The target was a restriction endonuclease, a DNA-cutting enzyme, from Flavobacteriaceae. Its binding site was a patch of loops and strands that mixed aromatic side chains with acidic ones.

Target sequence: MLSNEEIGKQLKSELEIAISEYKSSNKLKKTEKVFNKLMSYDFDEYKSDLKKKVVKKIKKKWTNPKEGINPEQKLDAILFEHEFPQEKDQKTKLYGIINWKKETITHVKVKMGFSYDFAEGLEQINGIKTQFFNPFVKKKLGKSYYENGVLITEDKALAKCFQLKGIIAIHEVFNELNNKNAFDKINKNENFHFVFGEHDDEYYLILSI

Starting design, a helical minibinder of 73 residues: MEEFLREFREAVDANDAAAAFRVVRAVGYTLTVAELDEFVARAADMLEAEGYSVRQLQQRHAEYRKVAEKRQQ

In silico complex, binder last:
């Protein structure tokens, strides 16, 4: 199982790959101001708000039997899933994962496979916010369309940079919260994982406990 | 159709559910409703042969069938 320090290092490495892909694109002039704003974006307000809301949601929503949560089920993972970056909702849906036939995870890009179930009361409930996608919504960046059966996403590399900057911020918050035992109320199996990703796209490891 | 089925098979063999469901999405965006229905039936056979649940495939079928139906209007 990757240490949470190793997870952070690999997420930063994935961000550097995405930055390199963006810099190799033919659209640098068109998006350079947005990219520069991302690189200097201050995530402190997002992280402060996320920390407060996650602590509140664990008690009130994610573990609360009054919300239909089965307190005896042991989770293998919690998945936060968002739609395309330009979607106006700017939030994830949460899925509790059980019966996951996990292999040893050696990289932050996670393949969850076909062999798992959704936990009772934790299927497609409100997750965490993705306010870091705001530049895409406001600028109408990252449009997607199909051409000859292939999904074309304009500014894909730039969108990945935003996603990974956000994922790193979420990792930092969750690592801090874990050091304060904030996740102890979540009933978990050994080798529990928080996972974050775009619907039917790549999923990234946030934290392992 | 056969190219999409080959891509789906490759994704299943790699245990890559996201890749497999991106193929279902591509079918919904490019082929007819009837072709998507046929594709999903054959994709379901592939998952069952591996002992995998078809629940997520059925959810994607419903999701992308709406896309294909809208395109035919």
């Amino acid at each position: 199982m990757l240490s949470n320090e190793e997870i952070g290092k690999q997420l930063k490495s994935e961000l550097e790959i995405a930055i390199s892909e963006y810099k190799s694109s033919n659209k640098l002039k068109k998006t350079e101001k947005v990219f520069n704003k991302l690189m200097s974006y201050d995530f402190d307000e997002y992280k402060s708000d996320l920390k407060k809301k996650v602590v509140k949601k664990i008690k009130k929503k994610w573990t609360n039997p009054k919300e239909g949560i089965n307190p005896e089920q042991k989770l293998d993972a919690i998945l936060f899933e968002h739609e395309f970056p330009q979607e106006k909702d700017q939030k994830t849906k949460l899925y509790g994962i059980i019966n996951w036939k996990k292999e040893t995870i050696t990289h932050v890009k996670v393949k969850m496979g076909f062999s798992y179930d959704f936990a009772e009361g934790l299927e497609q409930i409100n997750g965490i916010k993705t306010q870091f996608f705001n530049p895409f919504v406001k600028k109408k960046l990252g449009k997607s369309y199909y051409e000859n059966g292939v999904l074309i996403t304009e500014d894909k590399a730039l969108a990945k940079c935003f996603q990974l900057k956000g994922i790193i911020a979420i990792h930092e918050v969750f690592n801090e919260l874990n050091n304060k035992n904030a996740f102890d109320k979540i009933n978990k199996n050994e080798n529990f994982h928080f996972v974050f990703g775009e619907h039917d796209d790549e999923y990234y490891l946030i934290l392992s406990i | 159709m056969e190219e999409f089925l080959r891509e789906f098979r490759e994704a299943v063999d790699a245990n890559d559910a996201a890749a497999a469901f991106r193929v279902v999405r591509a079918v919904g965006y490019t082929l007819t409703v009837a072709e998507l229905d046929e594709f999903v039936a054959r994709a379901a056979d592939m998952l069952e042969a591996e002992g995998y649940s078809v629940r997520q495939l059925q959810q994607r079928h419903a999701e992308y069938r709406k896309v294909a139906e809208k395109r035919q209007q």

In the starting complex, binder residues Val12, Ala17, Ala20, Phe21, Leu47 and Tyr52 gathered around Phe114 on a target loop. The binder's second helix also reached target Tyr146, Asp200 and Asp201, while its fourth helix met target Tyr116, Glu123, His199 and Asp200.

All structures and effects on binding described here came from a structure prediction model, not from laboratory experiments. Each mutant carried one swap and was ranked against the parent, meaning the best design up to that point.

The series began with p.Ser53Pro, in the binder loop before the fourth helix, and predicted binding was stronger. Serine had made no steady contact with the target, and proline only grazed target Phe114. So light a touch hardly explained the gain, but proline restricts the backbone and may have held the loop in a useful shape. This mutant became the parent.

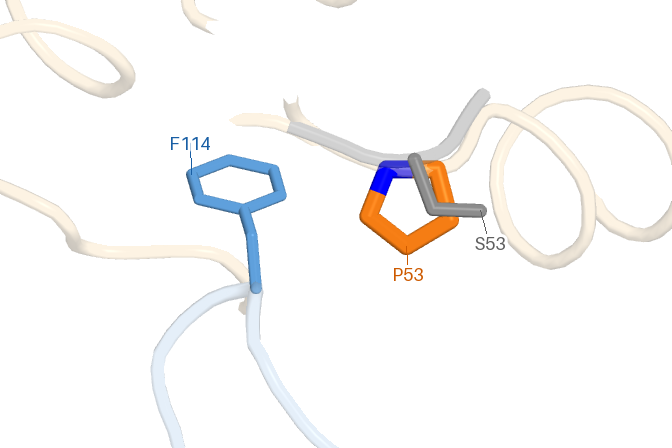
The p.Ser53Pro swap beside target Phe114, with the old side chain in gray, the new one in orange and the target in blue. Dashes in these pictures mark polar contacts in a single prediction; some don't hold up in repeat predictions, and the text doesn't count them.

With p.Arg60Gln, on the fourth helix, predicted binding was far weaker. Arginine had rested against target His199 and Asp200 and formed a salt bridge with the aspartate. The shorter, neutral glutamine scarcely reached either residue, which suggested that length, positive charge or both mattered here. The parent kept Arg60.

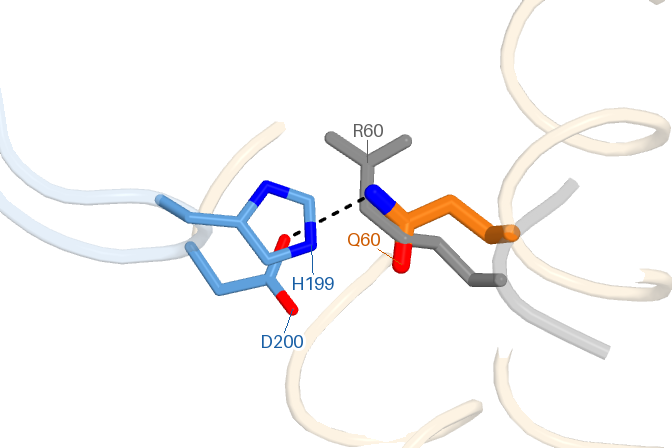
The p.Arg60Gln swap with target His199 and Asp200.

On the second helix, p.Ala17Leu made the design less likely to bind, by the model. Alanine had fitted against target Gly113 and Phe114, and leucine kept both while adding Tyr116. Elsewhere, binder Gln56 gained contact with target Phe118, but binder Phe21 came away from Phe114. The extra bulk may have disturbed the fit around that ring, and the swap was dropped.

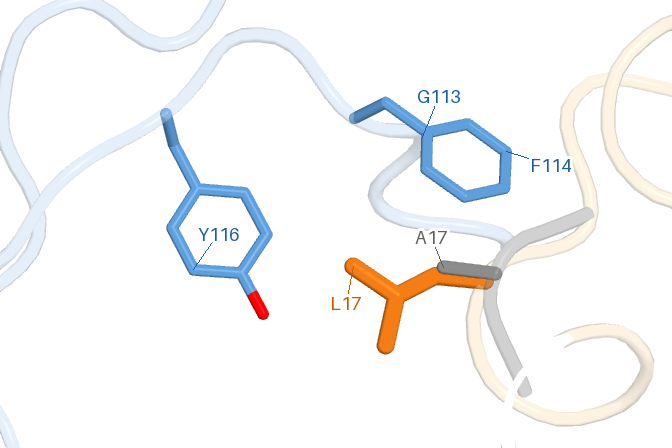
A close-up of p.Ala17Leu with target Gly113, Phe114 and Tyr116.

One turn along that helix, p.Ala20Gly was predicted to be helpful. Alanine had pressed against target Phe114, whereas glycine, lacking a side chain, only brushed it. New contacts joined binder Phe8 to target Phe114, binder Tyr52 to target Ser115, and binder Arg55 to target Phe118, although binder Arg22 and Arg60 lost their packing against target Asp200. Removing a methyl group plausibly let the target loop settle more closely into the binder. This mutant, carrying Pro53 and Gly20, became the parent.

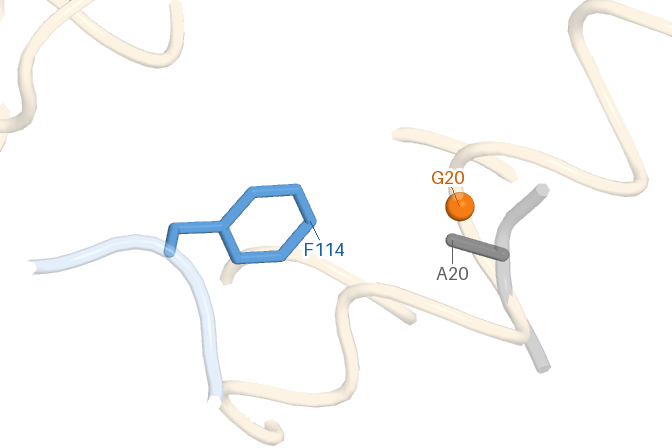
The p.Ala20Gly swap next to target Phe114.

Also on the second helix, p.Arg22Phe left predicted binding much weaker. Arginine had donated a hydrogen bond to the backbone of target Asp200, while phenylalanine lay against target Leu151 instead. Binder Ala18 lost touch with Asp200, as did binder Arg55 with target Phe118. Accommodating the rigid ring may have shifted the binder on the site, and Arg22 was retained.

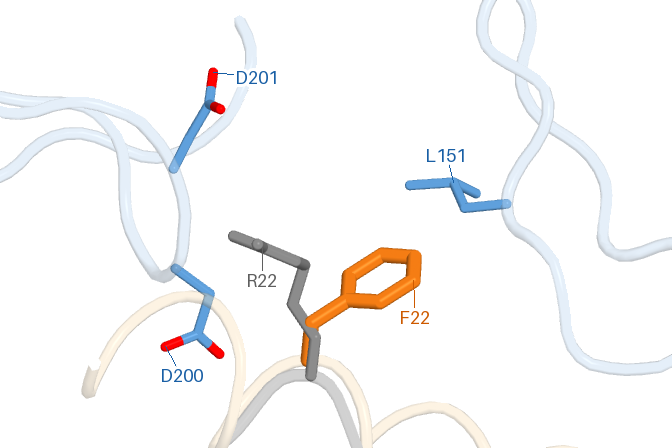
The p.Arg22Phe swap with target Leu151, Asp200 and Asp201.

The fourth-helix swap p.Gln59Arg left predicted binding about the same. Glutamine had touched target Phe118 and hydrogen-bonded to Glu123. Arginine kept the ring contact, formed a salt bridge with Glu123 and added hydrogen bonds to target Tyr95 and Gln124. These brought no clear benefit, perhaps because ordering a long side chain and stripping away its water carry costs of their own. The parent was unchanged.

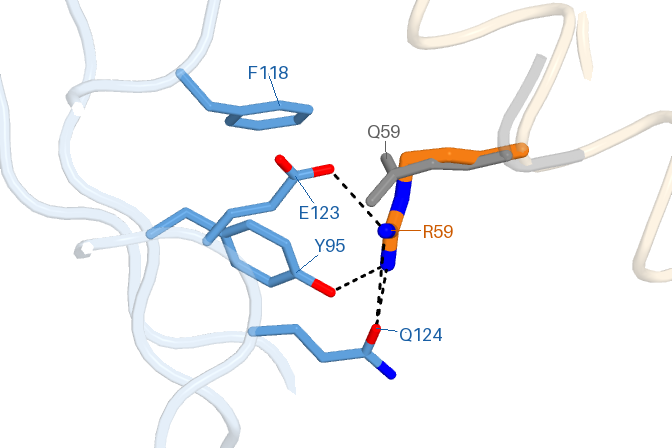
A view of p.Gln59Arg among target Tyr95, Phe118, Glu123 and Gln124.

In the loop before the fourth helix, p.Tyr52Phe was predicted to be harmless, with no real gain. Either ring lay against target Phe114 and Ser115, so the tyrosine hydroxyl appeared dispensable. Binder Gln56 picked up a hydrogen bond to the backbone of Phe114, but the swap was not carried forward.

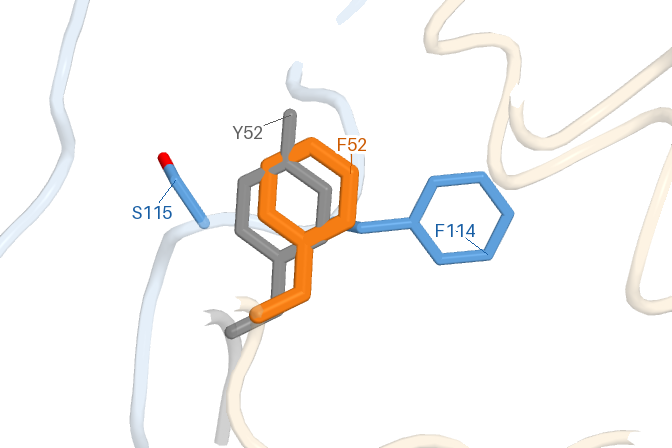
The p.Tyr52Phe swap beside target Phe114 and Ser115.

Back on the second helix, p.Gly20Ile made the design far less likely to bind, by the model. Glycine had sat just within reach of target Phe114. With isoleucine, the model could not place the binder reliably, so there were no trustworthy new contacts to compare. A branched side chain probably took up space needed by the target's ring, consistent with glycine having outranked alanine. Gly20 stayed.

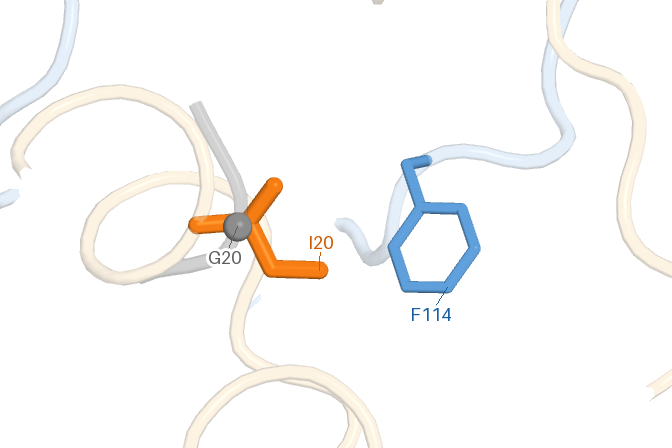
A close-up of p.Gly20Ile with target Phe114.

The mutant p.Arg22Val came out about level with the parent in predicted binding. Valine gave up the hydrogen bond to the backbone of target Asp200 and made no lasting target contact of its own. That bond therefore seemed expendable, and the earlier penalty for phenylalanine more likely came from adding the ring than from removing arginine. The parent remained as it was.

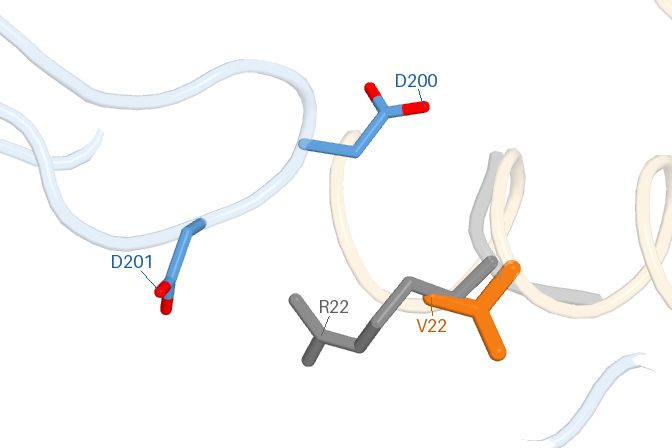
The p.Arg22Val swap with target Asp200 and Asp201.

Near the beginning of the fourth helix, p.Gln56Tyr was predicted to be harmful. Glutamine had hydrogen-bonded to both the backbone and the side chain of target Tyr116, and had nestled against Tyr116 and Phe118. Tyrosine preserved only the backbone bond and the Phe118 contact. Binder Arg22 and Arg60 gained packing against target Asp200, but binder Ala18 and Arg55 lost packing, and binder Glu63 came close to the like-charged Asp200. A poorer fit and charge repulsion may both have contributed, and the swap was set aside.

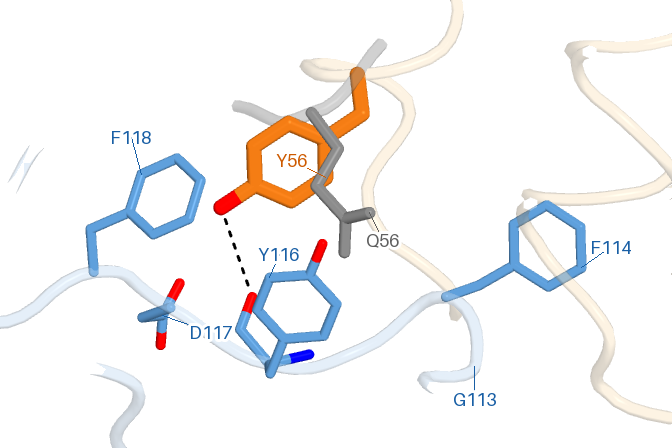
The p.Gln56Tyr swap with target Gly113, Phe114, Tyr116, Asp117 and Phe118.

A turn farther along, p.Arg60Tyr gave weaker predicted binding. Tyrosine still leaned on target His199 but could not replace the salt bridge to Asp200. Binder Arg25 formed its own bridge to that aspartate, yet binder Glu63 drew near the same negative charge, and binder Ala18 and Arg22 lost their contacts with it. Binder Asp16 also stopped packing against target Lys111. The substitute bridge apparently did not cover these costs, so Arg60 stayed.

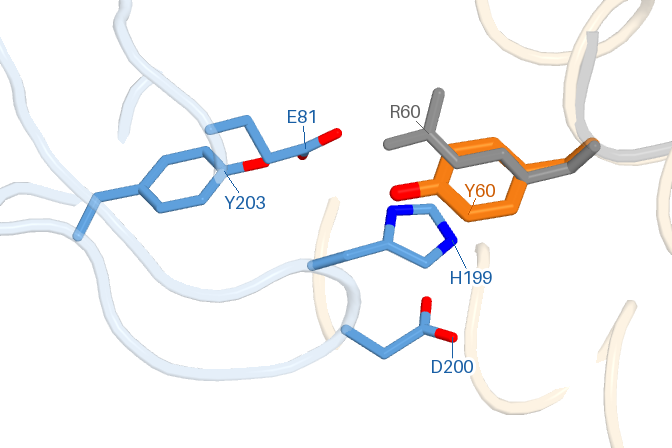
A view of p.Arg60Tyr with target Glu81, His199, Asp200 and Tyr203.

With p.Gln56His, predicted binding was essentially unchanged. Histidine lost the hydrogen bond to the side chain of target Tyr116 but kept the backbone bond and the packing against Tyr116 and Phe118. The binder's second helix gained contacts with target Asp200 and Tyr146, while binder Arg55 left Phe118. Set beside the tyrosine mutant, this suggested that a snug fit against Tyr116 mattered more than the side-chain bond. The parent kept Gln56.

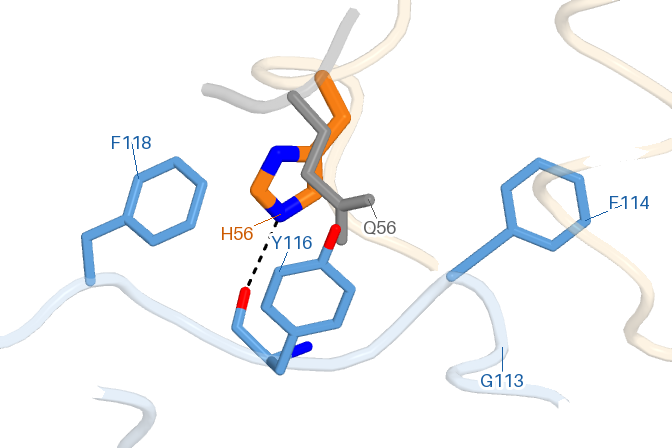
The p.Gln56His swap among target Gly113, Phe114, Tyr116 and Phe118.

At the start of the second helix, p.Ala17Phe was predicted to be very harmful. Like leucine, phenylalanine added target Tyr116 to alanine's contacts with Gly113 and Phe114. Meanwhile, binder Ala18 parted from target Asp200 and binder Arg55 from target Phe118. Both larger residues touched more of the target yet fared worse, pointing to a tight space that suited alanine, which was retained.

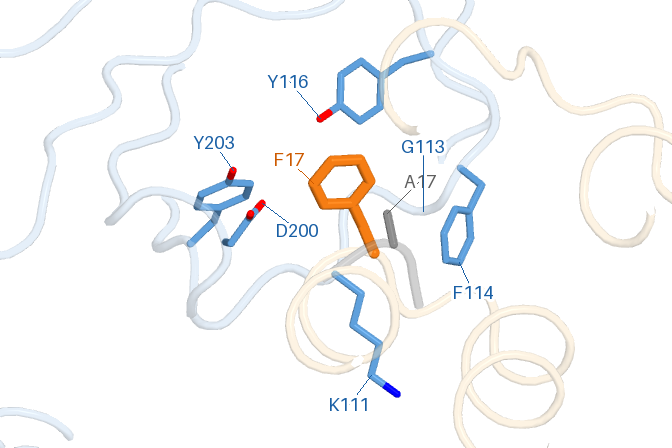
The p.Ala17Phe swap with target Lys111, Gly113, Phe114, Tyr116, Asp200 and Tyr203.

On the third helix, p.Leu47Ile was about as likely to bind as the parent, by the model. Both side chains made contact with target Phe114. They share a size and a hydrophobic character, and this side of the pocket seemed to tolerate their different branching. Leu47 was kept.

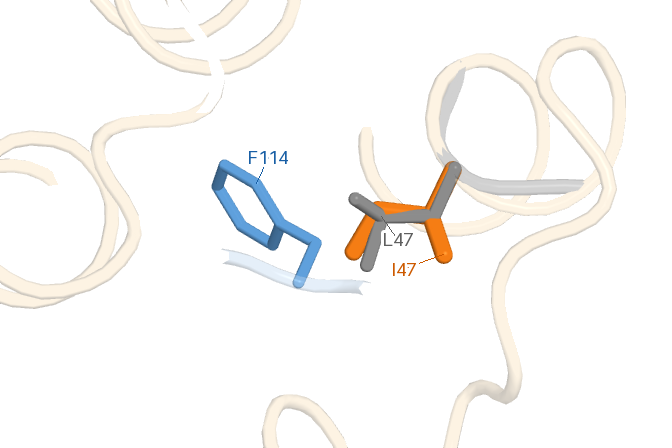
A close-up of p.Leu47Ile beside target Phe114.

Toward the end of the second helix, p.Tyr29Met made little difference to predicted binding. Tyrosine had lain against target Tyr146 and Gly149, whereas methionine touched only Gly149, and binder Arg22 regained packing against target Asp200. The contact between the aromatic rings thus appeared optional. The swap was not adopted.

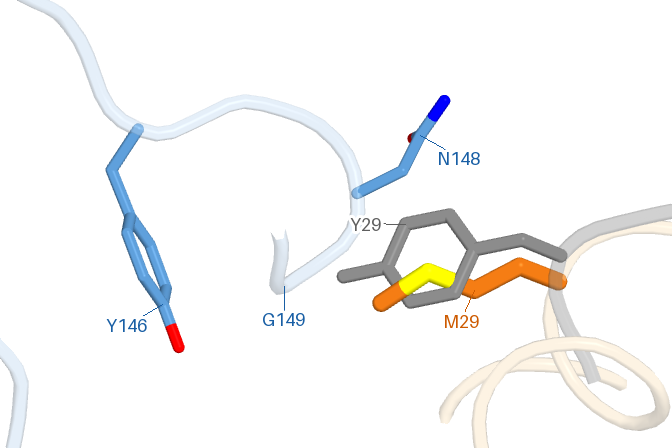
The p.Tyr29Met swap with target Tyr146, Asn148 and Gly149.

The loop swap p.Pro53Lys weakened predicted binding. In the current parent, proline rested on target Ser115 and Asp117. Lysine kept contact with Asp117, formed a salt bridge to it and made a backbone-to-backbone hydrogen bond with target Phe114. However, the Ser115 contact disappeared, along with the bond from binder Gln56 to the backbone of target Tyr116. As with serine, a more flexible loop may have been the drawback, and Pro53 stayed.

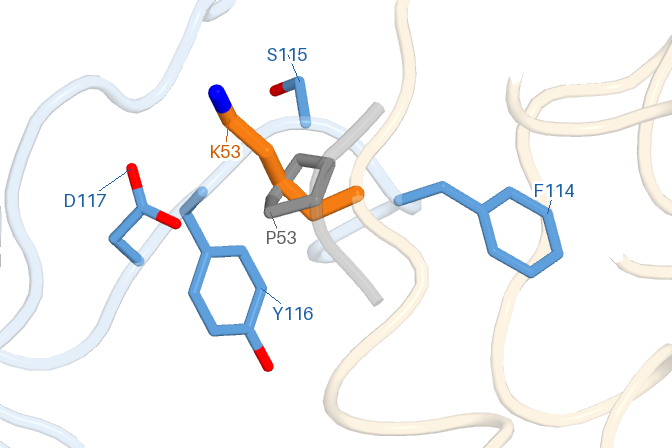
A view of p.Pro53Lys with target Phe114, Ser115, Tyr116 and Asp117.

On the fourth helix, p.Arg60Val made predicted binding far weaker. The short valine kept neither arginine's packing against target His199 nor its salt bridge to Asp200. Binder Arg22 gained packing against that aspartate while binder Ala18 lost it. Every uncharged replacement at position 60 had fared worse, and tyrosine may have suffered least because it still lay against His199. The parent kept its arginine.

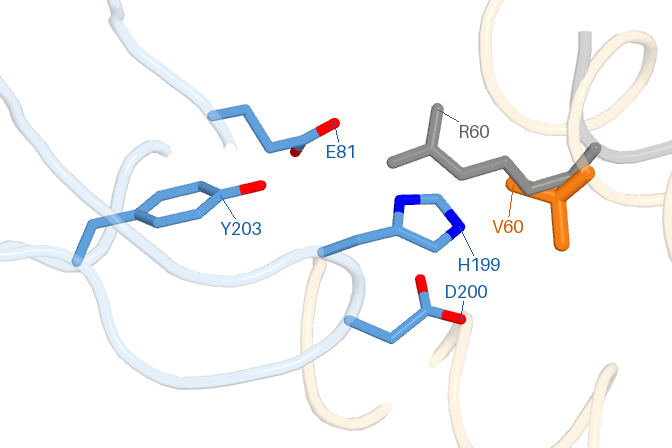
The p.Arg60Val swap with target Glu81, His199, Asp200 and Tyr203.

The best design in the series combined p.Ser53Pro and p.Ala20Gly. Its predicted binding was far stronger than that of the starting design, and its interface was modelled with confidence.

Final sequence: MEEFLREFREAVDANDAAAGFRVVRAVGYTLTVAELDEFVARAADMLEAEGYPVRQLQQRHAEYRKVAEKRQQ

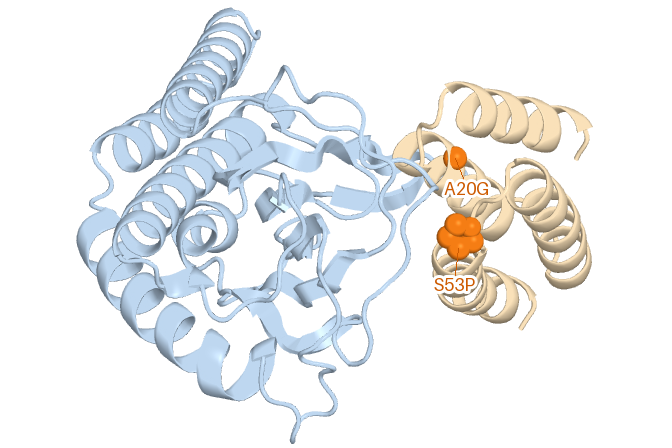
The whole final complex, with the target in pale blue, the binder in pale orange and the changes p.Ala20Gly and p.Ser53Pro marked as orange spheres.

Taken together, the predictions favored a binder that offered target Phe114 a hydrophobic pocket with enough room inside. Binder Phe8, Val12, Phe21, Leu47 and Tyr52 lined that pocket, and conservative swaps at positions 47 and 52 were tolerated. Small residues did best at positions 17 and 20, alanine and glycine respectively. Beside the pocket, the model preferred proline at binder position 53, and glutamine or histidine at 56 to fit against target Tyr116 and Phe118.

The other anchor was binder Arg60, whose long, positively charged side chain reached both target His199 and Asp200. Binder positions 22, 29 and 59 had some latitude, accepting valine, methionine and arginine respectively. The predictions argued against bulk at 17 or 20, phenylalanine at 22, tyrosine at 56, an uncharged residue at 60, and trading the loop proline for lysine, even where such swaps added new contacts.